# Reading a nanobody interface with a CENP-V/GFA protein

The target, a bacterial CENP-V/GFA domain-containing protein: MTTKAYTGGCACGAIRYEIAADPIMAGHCQCRDCQYDSGTGHASHLAFPRAAARLSGPATHWDKPAASGNMVTRAFCPTCGTPVYSTNAAMPDLVFVRAASLDDPARFVPQLVVWTRSGQAWDTLDPTLPKFETMPAM

The starting binder, a nanobody: EVQLVESGGGLVQPGGSLRLSCAASGFDIRFYIMSWVRQAPGKGLEWIGRIYLTASTDYNPSLQSLVTISRDNSKNTLYLQMNSLRAEDTATYYCARRSLFSPKMLYWGQGTTVTVSS

This is the structural model for those sequences.
Amino acid sequence: MTTKAYTGGCACGAIRYEIAADPIMAGHCQCRDCQYDSGTGHASHLAFPRAAARLSGPATHWDKPAASGNMVTRAFCPTCGTPVYSTNAAMPDLVFVRAASLDDPARFVPQLVVWTRSGQAWDTLDPTLPKFETMPAM
Amino acid sequence: EVQLVESGGGLVQPGGSLRLSCAASGFDIRFYIMSWVRQAPGKGLEWIGRIYLTASTDYNPSLQSLVTISRDNSKNTLYLQMNSLRAEDTATYYCARRSLFSPKMLYWGQGTTVTVSS
Repeated sequence: MTTKAYTGGCACGAIRYEIAADPIMAGHCQCRDCQYDSGTGHASHLAFPRAAARLSGPATHWDKPAASGNMVTRAFCPTCGTPVYSTNAAMPDLVFVRAASLDDPARFVPQLVVWTRSGQAWDTLDPTLPKFETMPAM
Repeated sequence: EVQLVESGGGLVQPGGSLRLSCAASGFDIRFYIMSWVRQAPGKGLEWIGRIYLTASTDYNPSLQSLVTISRDNSKNTLYLQMNSLRAEDTATYYCARRSLFSPKMLYWGQGTTVTVSS
């Protein structure tokens, strides 16, 4: 039943998380905010039930309305700068963990790419992944 | 047009097993939260469980040992396997679609009826 917990945090170790659940979605987002967040052409996310996530450490939060209009809060380490997770007001039951912040990033298996309308020509992603100009229809 | 069509219901004896199907059209079930819900005669709706985009599942704790939700993406079809059926499992069974990005929109099928009786 239960898979091995997902663990991770920032590069310096000040922020840690343990999540005792399987991810409910995993994918890439090419929106401009995710580009700024990651420092490249996309951010890679695993979505988990928020209630299953135990987060600790001093995270700095930055709030910005996304292109969708929904408030997104991005959490990063003030000591090392690592982006670790985000939350979206439209999906209050979820937390989005950065794949690169996992202790074992190989556990990230992307299923889709969203916001390709703002994707950069130099950001080549797996062409077999389903791609959405913005998001799947509601 | 979004459509959900349940099938596989019928009469089954206590202790038996049954697999229900939900054929989806007009959308790709891989990208939505899909749920099973049931309604016994004279009762309210009872949530059975859901399957997420990753295929991970979440169940009503009172039913967890009796049910399994799965999907076949190539057939765009959701399944509910039910085991060790009891008279109280007599109900109309519905599948439903919810967007990951909003709790507000649900599409429902018309349901398939399961009767557990000797």

The site is largely nonpolar, comprising target strand residues such as I24, M25 and L94, nearby loops, and a tail running from M135 to M138. Initially, the binder's CDR2 pairs backbones with target I24, while CDR1 and CDR3 meet the tail and neighboring side chains. Numbering is sequential along each chain and follows no antibody scheme.

All structures and binding outcomes here come from computation rather than measurement. Each mutant is built from and compared with the parent sequence, meaning the best design so far.

## S56A and F101W

What do S56A and F101W do together? They are predicted to be beneficial, and both enter the parent sequence. Alanine gives up a hydrogen bond to target P23, while tryptophan keeps target M91 and M135 and trades M138 for P136. Its broader ring may suit this surface, but neither substitution is tested alone.

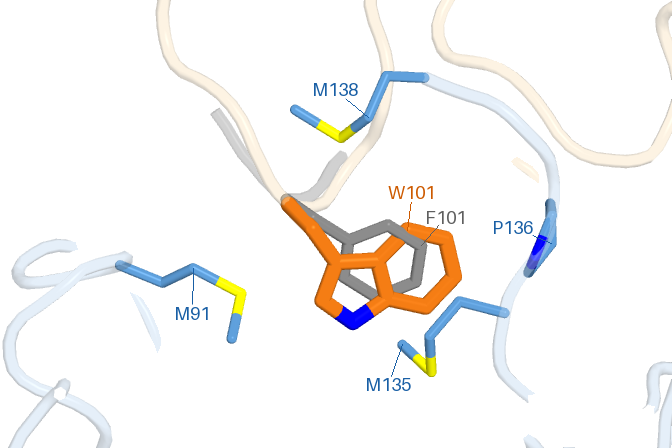
F101W beside target M91, M135, P136 and M138, with the old side chain gray, the new orange and target residues blue. In every panel, a dashed line is a polar contact in that particular model; the description keeps to bonds found in a majority of the models.

## T54Y and R97M

How does T54Y fare with R97M? This mutant is predicted to be strongly deleterious. Tyrosine reaches target A26, V109 and Q111 but loses threonine's hydrogen bond to the P23 backbone, and methionine loses arginine's bond to target M138. These losses may outweigh the added packing.

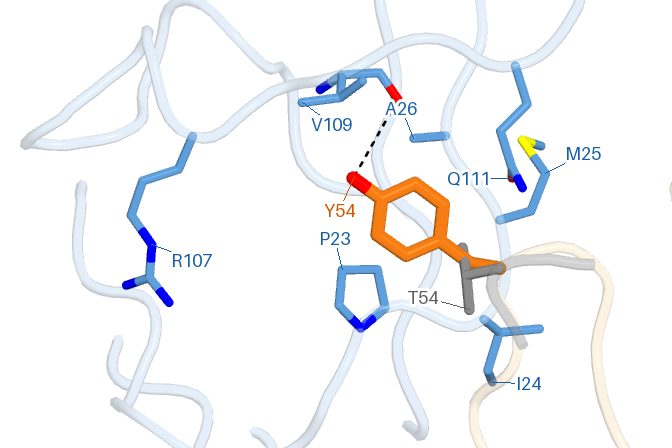
T54Y among target P23, I24, M25, V109 and Q111.

## F31L, Y32F and W101F

What follows from F31L, Y32F and W101F? A strongly deleterious effect is predicted. All three parent rings touch the target's tail, but the mutant cannot be placed reliably, so its contacts offer no explanation.

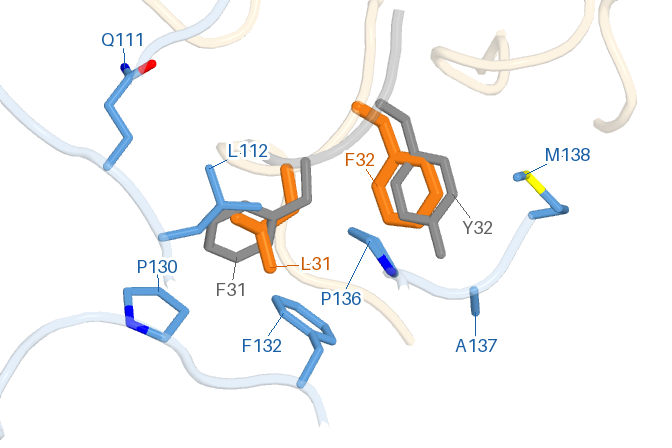
F31L and Y32F near target L112, F132, P136 and A137.

## Y32F and S102D

What is the effect of Y32F with S102D? The pair is predicted to be neutral and is not kept. Phenylalanine loses the hydrogen bond to target A137 but rests against P136 and A137, while aspartate lets go of target M138. Neither lost interaction seems essential.

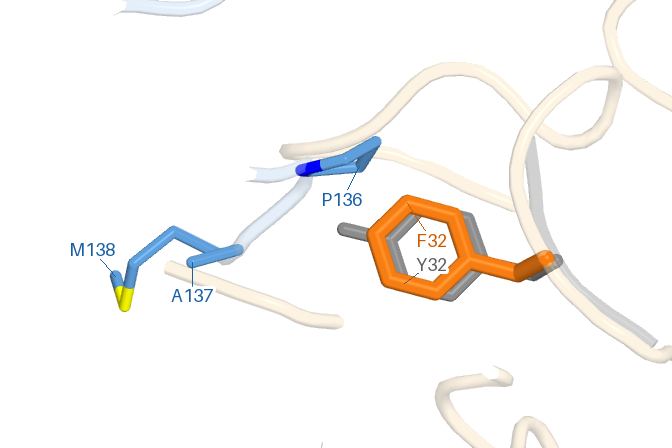
Y32F beside target P136, A137 and M138.

## Y32F, W101F and L106I

How do Y32F, W101F and L106I combine? They are predicted to be deleterious. The bond to target A137 disappears, and the smaller ring at 101 loses target M91. Binder position 106 has little contact either way. Reduced packing at 101 is one possible cause.

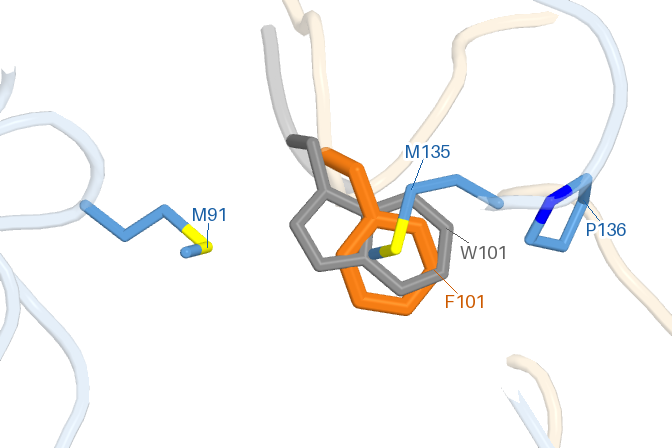
W101F with target M91, M135 and P136.

## W101M

What does W101M do alone? It is predicted to be deleterious. Methionine still meets target M91 and M135 but misses P136, suggesting that a flexible chain covers this patch less well than a broad, rigid ring.

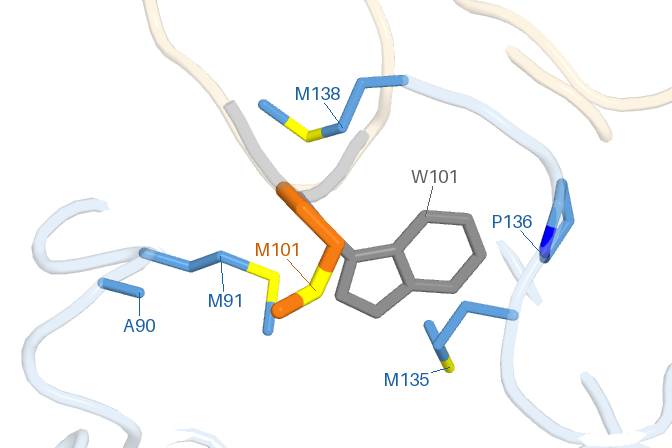
W101M near target M91, M135 and P136.

## F31Y

What happens when F31Y adds a hydroxyl to CDR1? The substitution is predicted to be strongly deleterious. The ring retains target L112, P130 and F132 but loses P136. The hydroxyl may be costly to accommodate among these nonpolar residues, where it gains no hydrogen bond to the target.

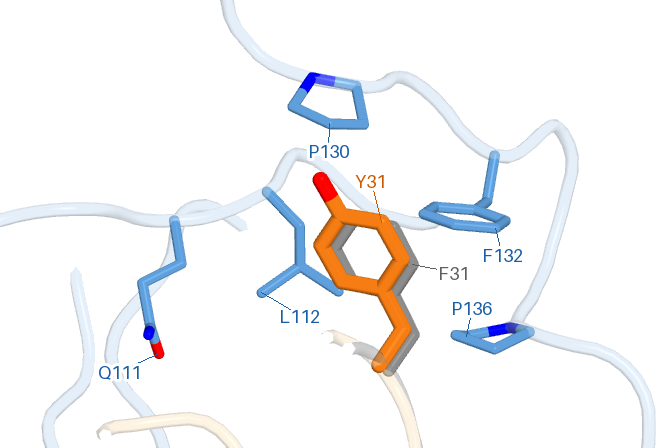
F31Y among target L112, P130, F132 and P136.

## L100Y and W101Y

How do L100Y and W101Y affect the design? The prediction is strongly deleterious. Binder Y100 leaves target L94 for M135 and P136, while Y101 loses target M91 and hydrogen-bonds to the tail's backbone. The new polar bonds apparently cannot replace the lost hydrophobic packing.

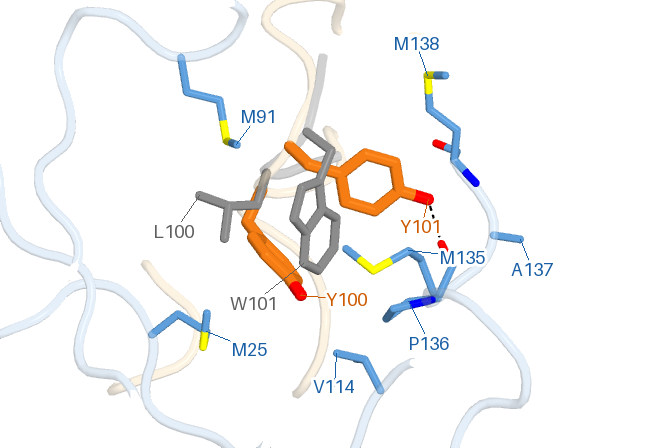
L100Y and W101Y with target M25, M91, M135, P136 and M138.

## Y32F and L100I

What comes of pairing Y32F with L100I? This mutant is predicted to be deleterious. Besides losing the bond to target A137, it keeps target L94 but loses M25 at binder position 100. Isoleucine's earlier branch may fit less well, though its effect is not isolated.

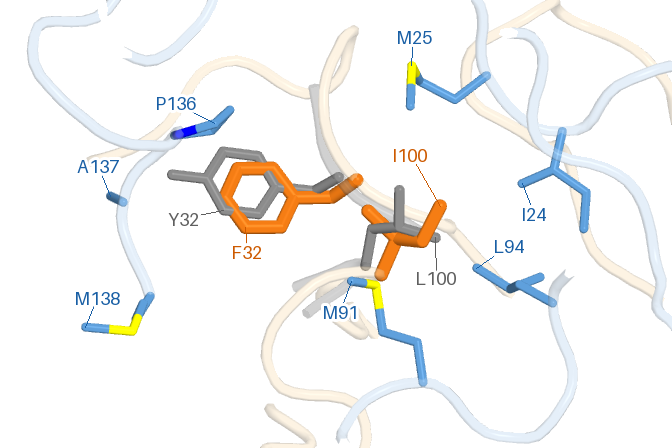
L100I and Y32F near target M25, L94 and A137.

## F31T, Y32L and T54Y

What do F31T, Y32L and T54Y yield? Together they are predicted to be strongly deleterious. Two rings facing the target's tail are removed and bulk is added beside target P23, but without a dependable modelled complex the cause stays open.

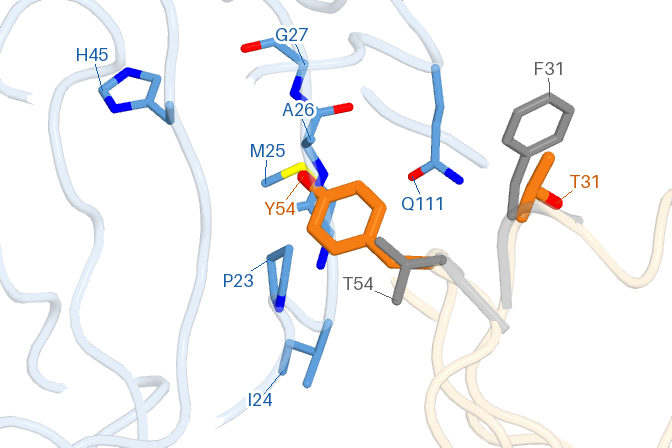
T54Y and F31T overlaid on the parent's pose, with target P23, I24, M25 and Q111.

## R30H, T54D and L100Y

How does the design respond to R30H, T54D and L100Y? The effect is predicted to be strongly deleterious. In the parent, R30 only grazes target P130, whereas T54 and L100 both lie against target M25. The mutant's own contacts are too uncertain to interpret.

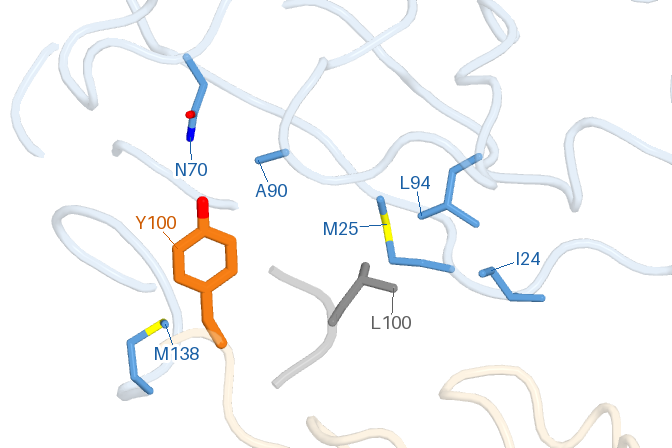
L100Y overlaid on the parent's pose, near target I24, M25 and L94.

## L53F, T54N and S99P

What about L53F, T54N and S99P? These are predicted to be strongly deleterious. Binder L53 and T54 normally pair with the backbone of target I24, and S99 touches target M138. Disturbed pairing or a proline-constrained CDR3 could be responsible, but no reliable arrangement emerges.

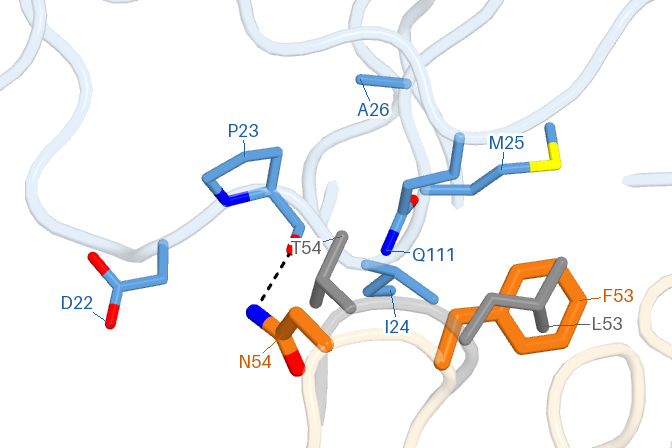
T54N and L53F beside target P23, I24, M25 and Q111.

## L100F

What does L100F do alone? It is predicted to be beneficial and joins the parent sequence. Phenylalanine keeps leucine's contacts with target M25 and L94 and adds I24, A47, M91 and F96. It appears to fill a hydrophobic hollow more completely, without tyrosine's polar hydroxyl. Next door, binder W101 loses target M91 and gains L112.

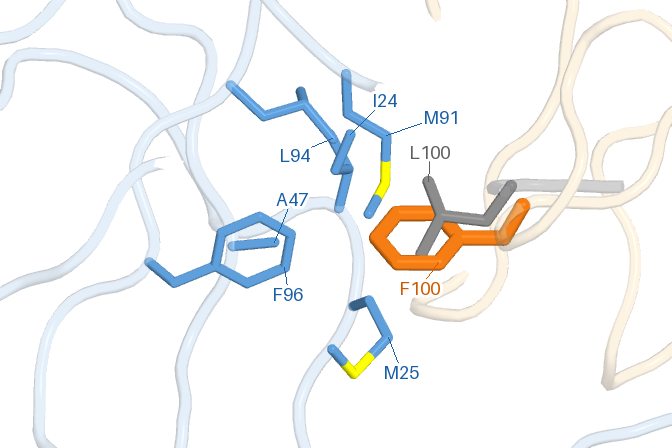
L100F among target I24, M25, A47, M91, L94 and F96.

## F31R, R97K and W101F

How do F31R, R97K and W101F fare? A strongly deleterious result is predicted. The mutant's placement is unresolved, so one can only suspect the charge introduced where binder F31 meets target L112 and F132, or the smaller ring at 101.

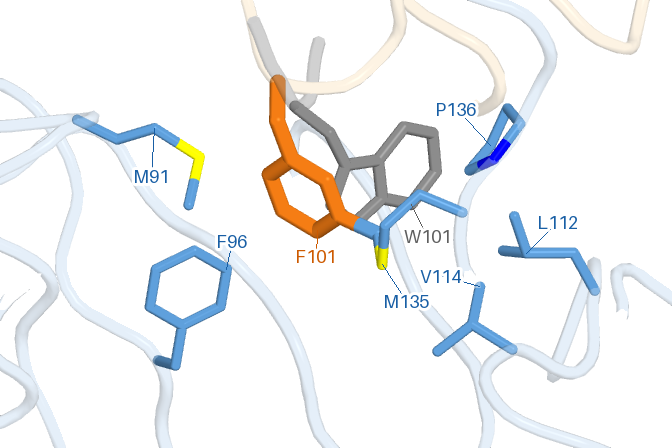
W101F near target L112, V114, M135 and P136.

## Y32F, F100L and W101F

What if Y32F accompanies the reversions F100L and W101F? The combination is predicted to be strongly deleterious. Leucine retreats to target M25 and L94, the ring at 101 loses target L112 and V114, and the A137 bond goes. Shrinking both CDR3 side chains probably leaves the surface underfilled.

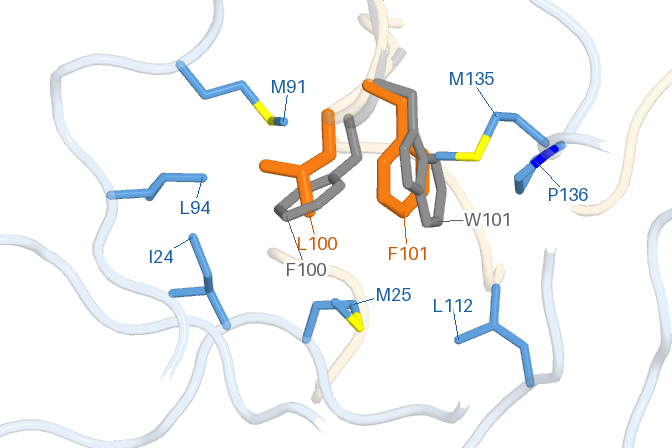
F100L and W101F with target M25, L94, L112 and M135.

## F31V and Y107F

What results from F31V with Y107F? They are predicted to be neutral, and the parent sequence stands. Valine preserves contact with target L112, P130, F132 and P136, while binder position 107 hardly engages the target. Nonpolar character may matter more than a ring at 31.

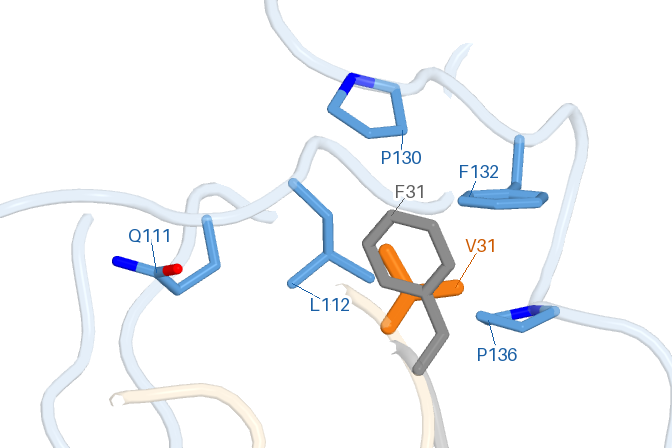
F31V among target L112, P130, F132 and P136.

## F27R, Y32F and L106I

Where do F27R, Y32F and L106I lead? The trio is predicted to be beneficial and is carried forward. Whereas binder F27 has no lasting contact, arginine lies against target A137 and M138 and hydrogen-bonds to their backbone. Binder F32 trades its hydrogen bond for contact with target M138, which I106 only brushes. Arginine's hydrogen-bond donors plausibly suit the tail's backbone oxygens, but no mutant separates its contribution.

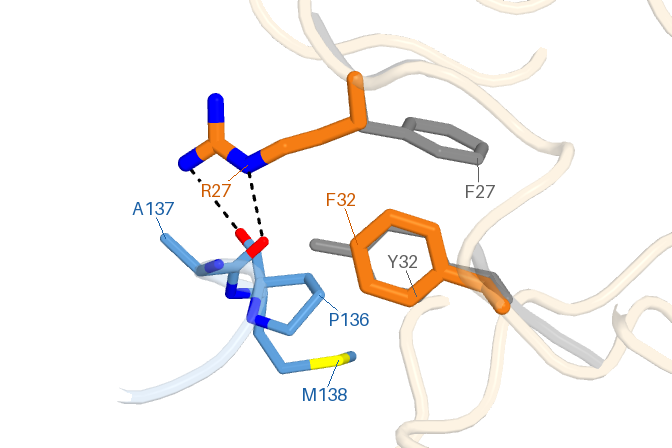
Y32F and F27R beside target P136, A137 and M138.

## Y107K

What does Y107K do? It is predicted to be neutral and is not adopted. Lysine settles against target M138, which tyrosine only skims, while binder P103 loses target M91. An added contact need not bring a net gain.

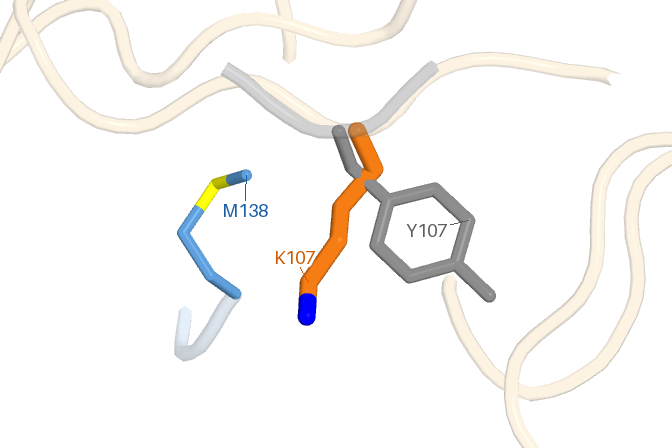
Y107K next to target M138.

## What this target wants

The best design overall carries F27R, Y32F, S56A, L100F, F101W and L106I: EVQLVESGGGLVQPGGSLRLSCAASGRDIRFFIMSWVRQAPGKGLEWIGRIYLTAATDYNPSLQSLVTISRDNSKNTLYLQMNSLRAEDTATYYCARRSFWSPKMIYWGQGTTVTVSS

Its interface is confidently modelled, and its predicted binding is far better than the starting nanobody's.

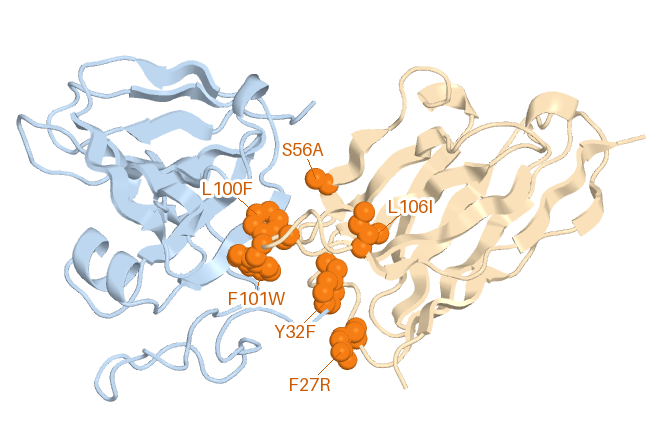
The final complex, with the target pale blue, the binder pale orange and side chains that differ from the start as orange spheres.

The predictions favor large hydrophobic rings in CDR3: F100 against the target strands around M25, L94 and F96, and W101 across target L112, V114, M135 and P136. Binder position 31 suits a nonpolar side chain, with phenylalanine retained and valine tolerated in one pairing. Binder L53 and T54 maintain backbone pairing with target I24, while R27 and F32, favored as part of a combination, engage the target's tail through hydrogen bonds and packing, respectively.

The predictions argue against tyrosine at binder position 31 and methionine at 101. They also disfavor tyrosine or isoleucine at 100, smaller rings at 101 and replacements for T54, although that evidence comes only from combined substitutions.